User: The target is a lipocalin-like protein from Spirosoma: MKQYLSLVVATLFVISACKTNAPVPETDLTLGLTGVYPLTSYQSGAVVRPLPDGAYSMKFTTSRLDNTHLSAVLTVTETPGSFDVATYTFELTRGSTADSLVNVSVQGTPVGSMSARTMDVTVQWDGRTRRVKAAR

The starting nanobody, numbered sequentially, is: EVQLVESGGGVVQPGGSLRLSCAASGSISDDYYMAWYRQAPGKQRELVALISSGGNTRSADSVKGRFTISRVNAKDTVYLQMNSLRPEDTALYYCYMFEFPEPRFSHYWGQGTLVTVSS

Computed backbone of the complex, before any changes:
């Protein structure tokens, strides 16, 4: 495992000479961050496009994995159907409390931020880097 | 603009196999998904399988383990290998391409190829 989070996190050290009492529960950073985030823009290279674009739209659907991780599925939706483009594990760390943003990393690399209402992330699929924004 | 031409449909017995082909031609971007959809009489068109330009695939639950989508690199041709065919697979099968913006989202449909599974 490549994350320091995965190595030592929950099994405390000194008091673990005795193990026993659980450490203070970590704050659940996923609260208010699950569900559907419709995309409002899509950027590939220098080209930025608003979404939806005619019958085409995109969304992230997030679900909780644990206190600091979300599953995030990126979907293209068009009539008559939809398909998933990519699935990510969003690794969350606390951001500034003033703006209620949570920092998002994928496989240890910072990709952006999200809140209960917004998302602004730069992600990759099929070898291409794209910046997408969402609001709900 | 992109043109899609399907082939490989036909009549086959239950338990048989068919391989559909879809060739894409024209000004094709390098950032796309190709897919097979099908439409049975009186039913809505449904996704069967899709493949990205990078080779990632997905299939509908109803065909998982029986149908395999694949692509020949550099030819922009996709195949649907259909094994263990059942009467409920009878449908008009359409090739579909979705292109990510350069500069707009675009989609294209083929004319369809008929697959009939009957004794």
């Amino acid at each position: 495992m490549k994350q320091y989070l995965s190595l030592v996190v929950a099994t405390l050290f000194v008091i673990s000479a005795c193990k026993t009492n659980a450490p203070v529960p970590e704050t659940d950073l996923t609260l208010g961050l699950t569900g559907v985030y419709p995309l409002t823009s899509y950027q590939s290279g220098a080209v930025v496009r608003p979404l939806p674009d005619g019958a085409y739209s995109m969304k992230f659907t997030t679900s909780r994995l644990d206190n600091t991780h979300l599953s995030a599925v990126l979907t293209v939706t068009e009539t008559p159907g939809s398909f998933d483009v990519a699935t990510y594990t969003f690794e969350l760390t606390r951001g500034s409390t003033a703006d209620s943003l949570v920092n998002v990393s994928v496989q240890g690399t910072p990709v952006g931020s999200m809140s209960a209402r917004t998302m602004d992330v730069t992600v990759q699929w099929d070898g291409r880097t794209r910046r997408v924004k969402a609001a709900r | 603009e992109v043109q899609l031409v399907e082939s490989g449909g036909g009549v086959v017995q239950p338990g048989g196999s068919l391989r559909l082909s879809c060739a894409a031609s024209g000004s094709i971007s390098d950032d796309y998904y190709m897919a097979w959809y099908r439409q049975a009489p009186g039913k809505q068109r449904e996704l069967v399988a899709l493949i990205s330009s990078g080779g990632n695939t997905r299939s509908a639950d109803s065909v998982k383990g029986r149908f395999t989508i694949s692509r020949v690199n550099a030819k922009d041709t996709v195949y649907l290998q259909m094994n263990s065919l059942r009467p409920e697979d009878t449908a008009l099968y359409y090739c579909y391409m979705f292109e990510f913006p350069e500069p707009r989202f675009s989609h294209y449909w083929g004319q369809g190829t008929l697959v009939t599974v009957s004794s």

Every structure and binding outcome here is predicted, and none is measured.

Does the D31R, P101L, F105Y variant weaken or strengthen association?

Advisor: Binder D31 forms salt bridges with target R128 and R130, P101 rests on target Y42 and R49, and F105 on target L51, D53 and Y56. The variant weakens predicted association. No reliable pose emerges, but R31 plausibly repels both arginines.

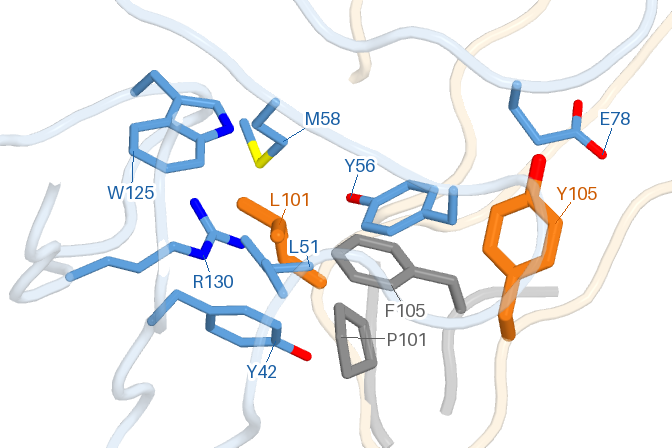
F105Y and P101L near target Y42, L51 and Y56, with old side chains gray, new ones orange and target residues blue. Throughout, dashed lines are the polar contacts of just the one model drawn; the text counts only contacts that most of the models share.

User: Is D31R with F105I neutral for binding?

Advisor: Binder D31 again gives up its arginine pairing, and F105 its ring against target L51 and Y56. The change is predicted to be detrimental. The pose is uncertain; either charge reversal or lost aromatic surface could be responsible.

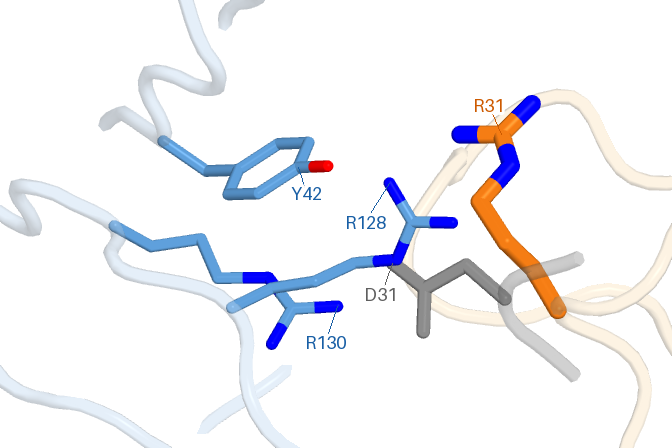
D31R beside target R128 and R130.

User: D31G, L50V and F100V: good idea or bad?

Advisor: Besides D31's salt bridges, this alters binder L50, against target F83, and F100, against target Y42 and W125. Bad idea; predicted binding drops. The binder cannot be placed confidently, though all three side chains shrink, probably leaving gaps.

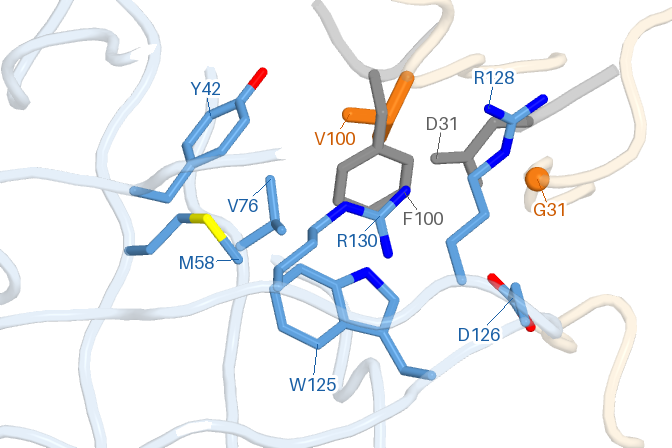
F100V and D31G near target Y42, W125, R128 and R130.

User: Would skipping D31H with H107R mean missing a better binder?

Advisor: Binder D31 pairs with the target arginines, while H107 hydrogen-bonds to target Y56 and E78. No, computed binding declines. New contacts are unresolved, but histidine lacks aspartate's negative charge, and arginine may be too long at 107.

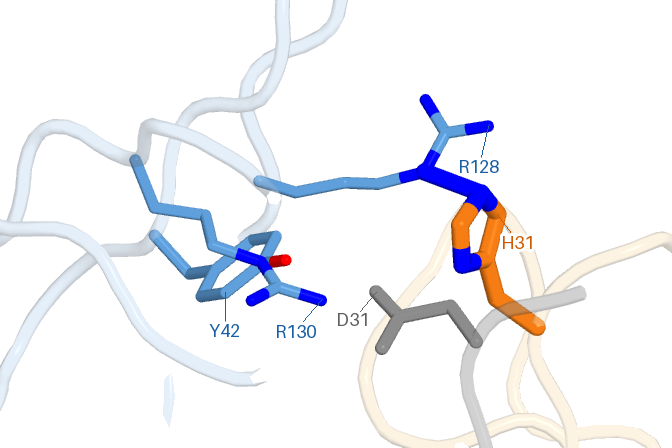
D31H beside target R128 and R130.

User: Do D30E, N56H and F105R tend to improve or spoil binding?

Advisor: Binder D30 pairs with target R128, N56 hydrogen-bonds to target D126, and F105 lies against target L51 and Y56. They tend to spoil predicted binding. With no dependable pose, I can only infer that arginine suits F105's largely hydrophobic site poorly.

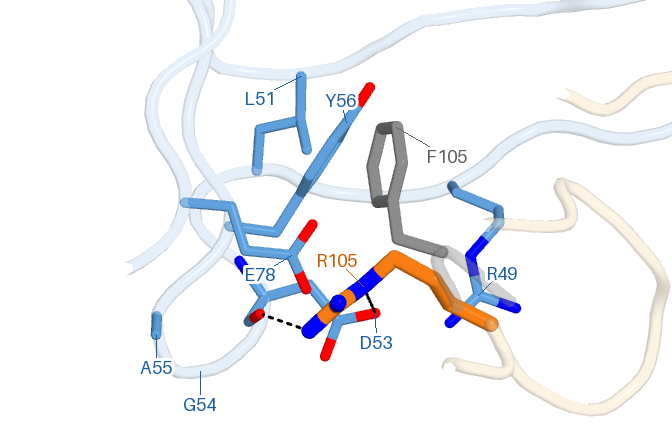
F105R near target L51, D53 and Y56.

User: How does Y96K, F100S, R104Q bind compared with the incumbent?

Advisor: Binder Y96 hydrogen-bonds to target E78, F100 contacts target Y42 and W125, and R104 pairs with target D53. The variant is expected to bind more weakly, so the starting design remains the incumbent. Its pose is unsettled; removing two rings and a salt bridge may all contribute.

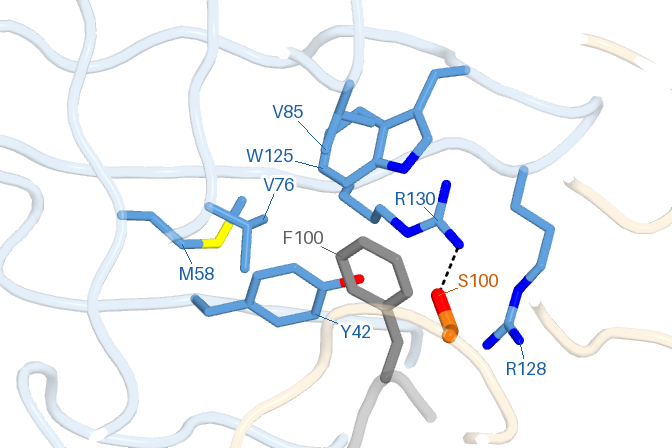
F100S near target Y42 and W125.

User: Does N56R with F105W weaken or strengthen association?

Advisor: Binder N56 hydrogen-bonds to target D126, and F105 touches target L51, D53 and Y56. The pair greatly strengthens predicted association, and this variant becomes the incumbent.

Binder W105 keeps those neighbors, reaches target Y42 and M58, and hydrogen-bonds to D53. Its larger ring probably fills the site better while offering a donor that phenylalanine lacks. Binder R56 forms a salt bridge with target D126 and a hydrogen bond to the target's V85 backbone. Elsewhere, binder E102 pairs with target R128, while D30 loses its backbone bond there. Neither edit can take sole credit.

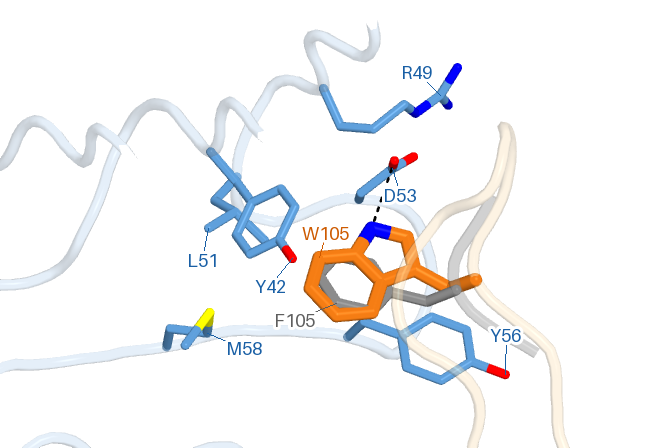
F105W among target Y42, L51, D53, Y56 and M58.

User: Is F100S with W105M a neutral change?

Advisor: Binder F100 now contacts target Y42, V76, V85 and W125, and W105 fills the neighboring site. No, it is predicted to be severely detrimental. No credible pose remains, probably because serine and flexible methionine cannot replace two broad rings.

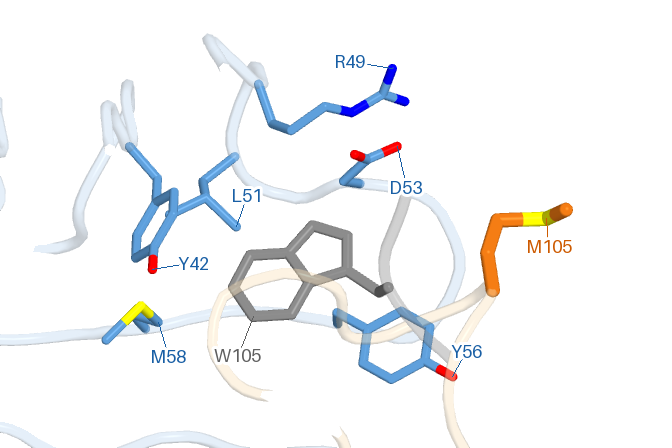
W105M laid onto the earlier design's pose, near target L51, D53 and Y56.

User: Are R56N, E102P and H107S a good idea?

Advisor: Binder R56 pairs with target D126, E102 with target R128, and H107 hydrogen-bonds to target Y56. Good idea; predicted affinity rises. This becomes the incumbent, retaining W105.

Binder N56 hydrogen-bonds to D126 again, P102 rests on target V47, and S107 bonds to both Y56 and target E78. Binder D30 regains its backbone bond to R128, though Y96 loses its bond to E78. Proline may steady the CDR3 loop, and compact serine may fit its polar partners better. Their contributions are inseparable, but R56 appears dispensable here.

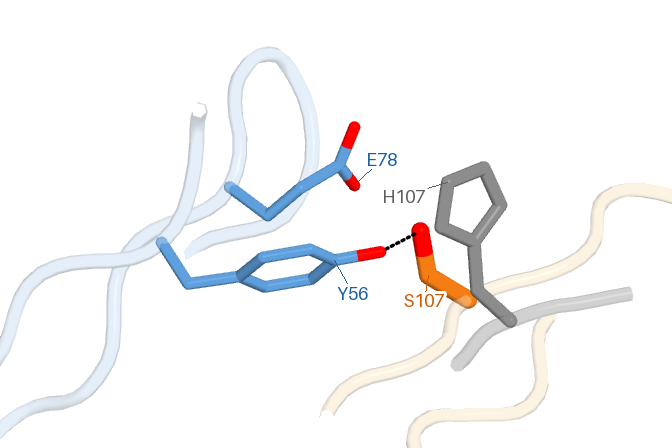
H107S beside target Y56 and E78.

User: Would dropping P102D, W105F, S107H from the panel lose a better binder?

Advisor: Binder P102 touches target V47, W105 spans target Y42 to M58, and S107 bonds to target Y56 and E78. No, computed binding falls sharply, with no trustworthy pose. Restoring the original residues at 105 and 107 plausibly undoes their improved fit, and aspartate may loosen the loop.

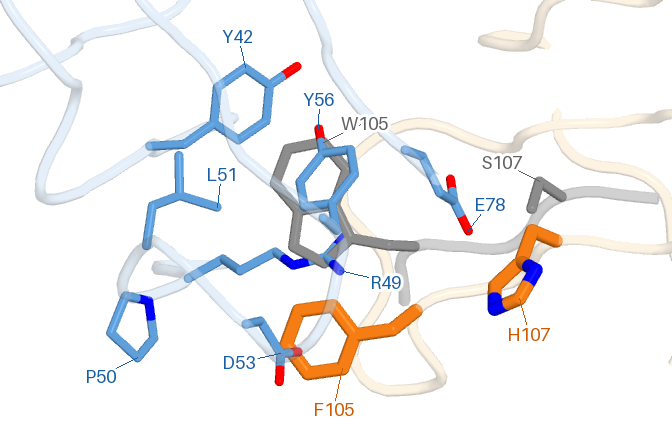
W105F and S107H near target D53, Y56 and E78.

User: Do D31S and S107G improve or spoil binding?

Advisor: Binder D31 still pairs with target R128 and R130, and S107 bonds to target Y56 and E78. They badly spoil predicted binding. The arrangement is uncertain, but losing a charge and a hydroxyl could weaken both polar anchors.

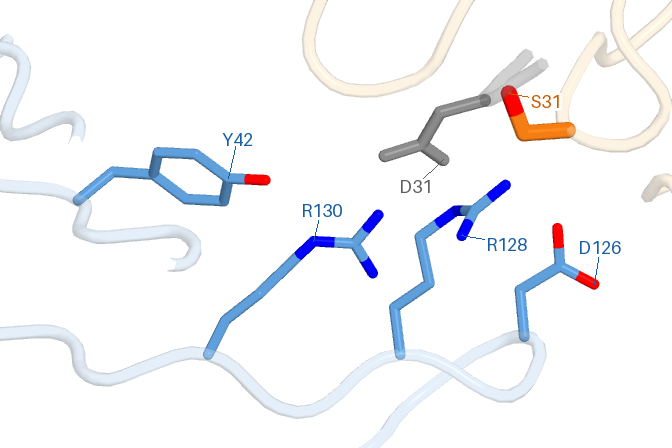
D31S near target D126, R128 and R130.

User: How does G54A with P102T compare with the incumbent?

Advisor: Binder G54 hydrogen-bonds through its backbone to target D126, and P102 sits against target V47. The variant is predicted to bind far more weakly. A54 touches D126 without that bond, T102 only grazes target V47 and R49, and binder F100 loses target M58. Binder Y33 gains a bond to D126, so contacts only partly explain the drop; glycine and proline may preserve the loops' shapes.

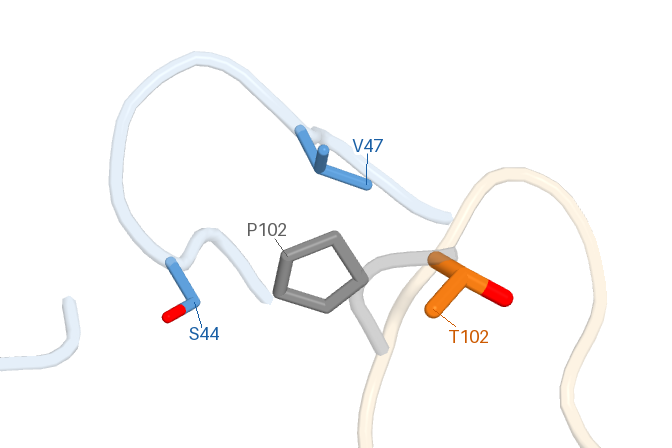
P102T beside target S44 and V47.

User: Does D31F with S53R weaken or strengthen association?

Advisor: Binder D31 engages the two target arginines, while S53 just brushes target D126. The pair greatly weakens predicted association. No pose is convincing; phenylalanine forfeits the salt bridges, and arginine may add repulsion nearby.

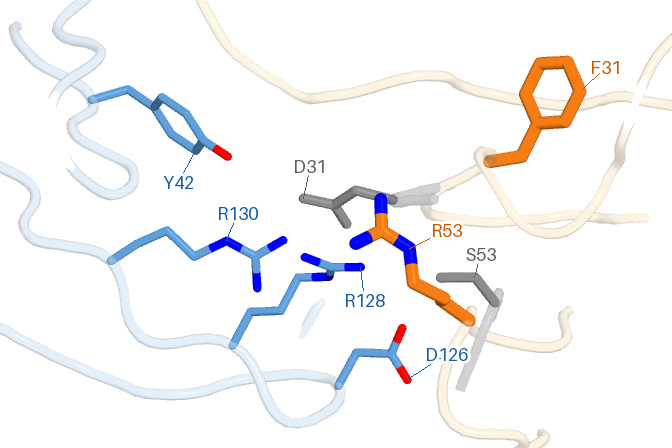
D31F and S53R laid onto the earlier design's pose, near target D126, R128 and R130.

User: Are S52V, F100R and P101I neutral together?

Advisor: Binder S52 hydrogen-bonds to target D126, F100 contacts target Y42, M58, V85 and W125, and P101 meets target Y42 and R49. No, they are predicted to be highly detrimental. Placement is unreliable, but valine lacks serine's hydroxyl, and arginine brings charge into a hydrophobic site.

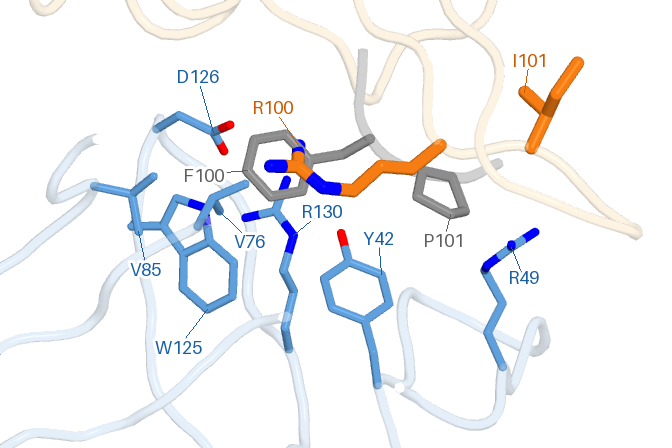
F100R and P101I near target Y42, R49 and W125.

User: L50Y, R58L and F100H: good idea or bad?

Advisor: Binder L50 touches target F83, R58 bonds to the backbone of target D84 and V85, and F100 occupies its hydrophobic site. Bad idea; predicted binding drops steeply. No clear pose results. Leucine cannot make R58's side-chain bonds, histidine is more polar than phenylalanine, and tyrosine may crowd F83.

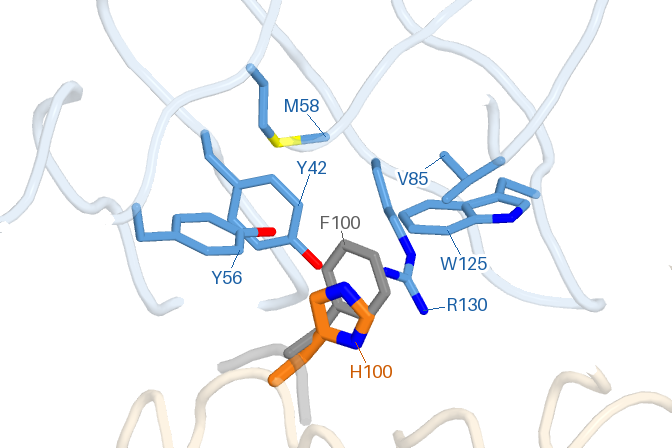
F100H near target Y42, M58, V85 and W125.

User: Which design is best, and what does this target want?

Advisor: The incumbent, carrying E102P, F105W and H107S, is predicted to bind far better than the start, with a confidently modelled interface: EVQLVESGGGVVQPGGSLRLSCAASGSISDDYYMAWYRQAPGKQRELVALISSGGNTRSADSVKGRFTISRVNAKDTVYLQMNSLRPEDTALYYCYMFEFPPPRWSSYWGQGTLVTVSS

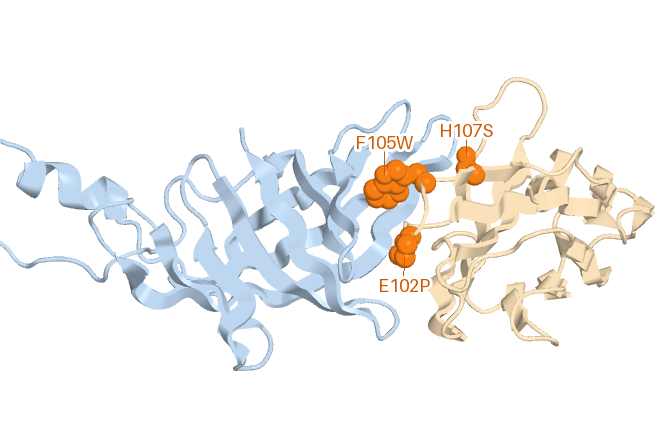
The final complex, with the target pale blue, the binder pale orange and side chains differing from the start as orange spheres.

The predictions favor an aromatic CDR3 core: binder F100 against target Y42 and W125, the unedited F98 against target Y56, V76 and F83, and tryptophan at 105 covering target L51, Y56 and M58 while bonding to D53. Around it, they favor prolines at binder 101 and 102, and a small hydroxyl side chain at 107 for target Y56 and E78.

They also favor aspartate at binder 31 facing target R128 and R130, hydrogen bonds from binder S52, G54 and N56 to target D126, and binder R58 along the target's D84 and V85 backbone.

They disfavor removing the charge at 31, shrinking the rings at 100 and 105, or putting charge in their place. Every variant combines edits, so these individual preferences remain inferences.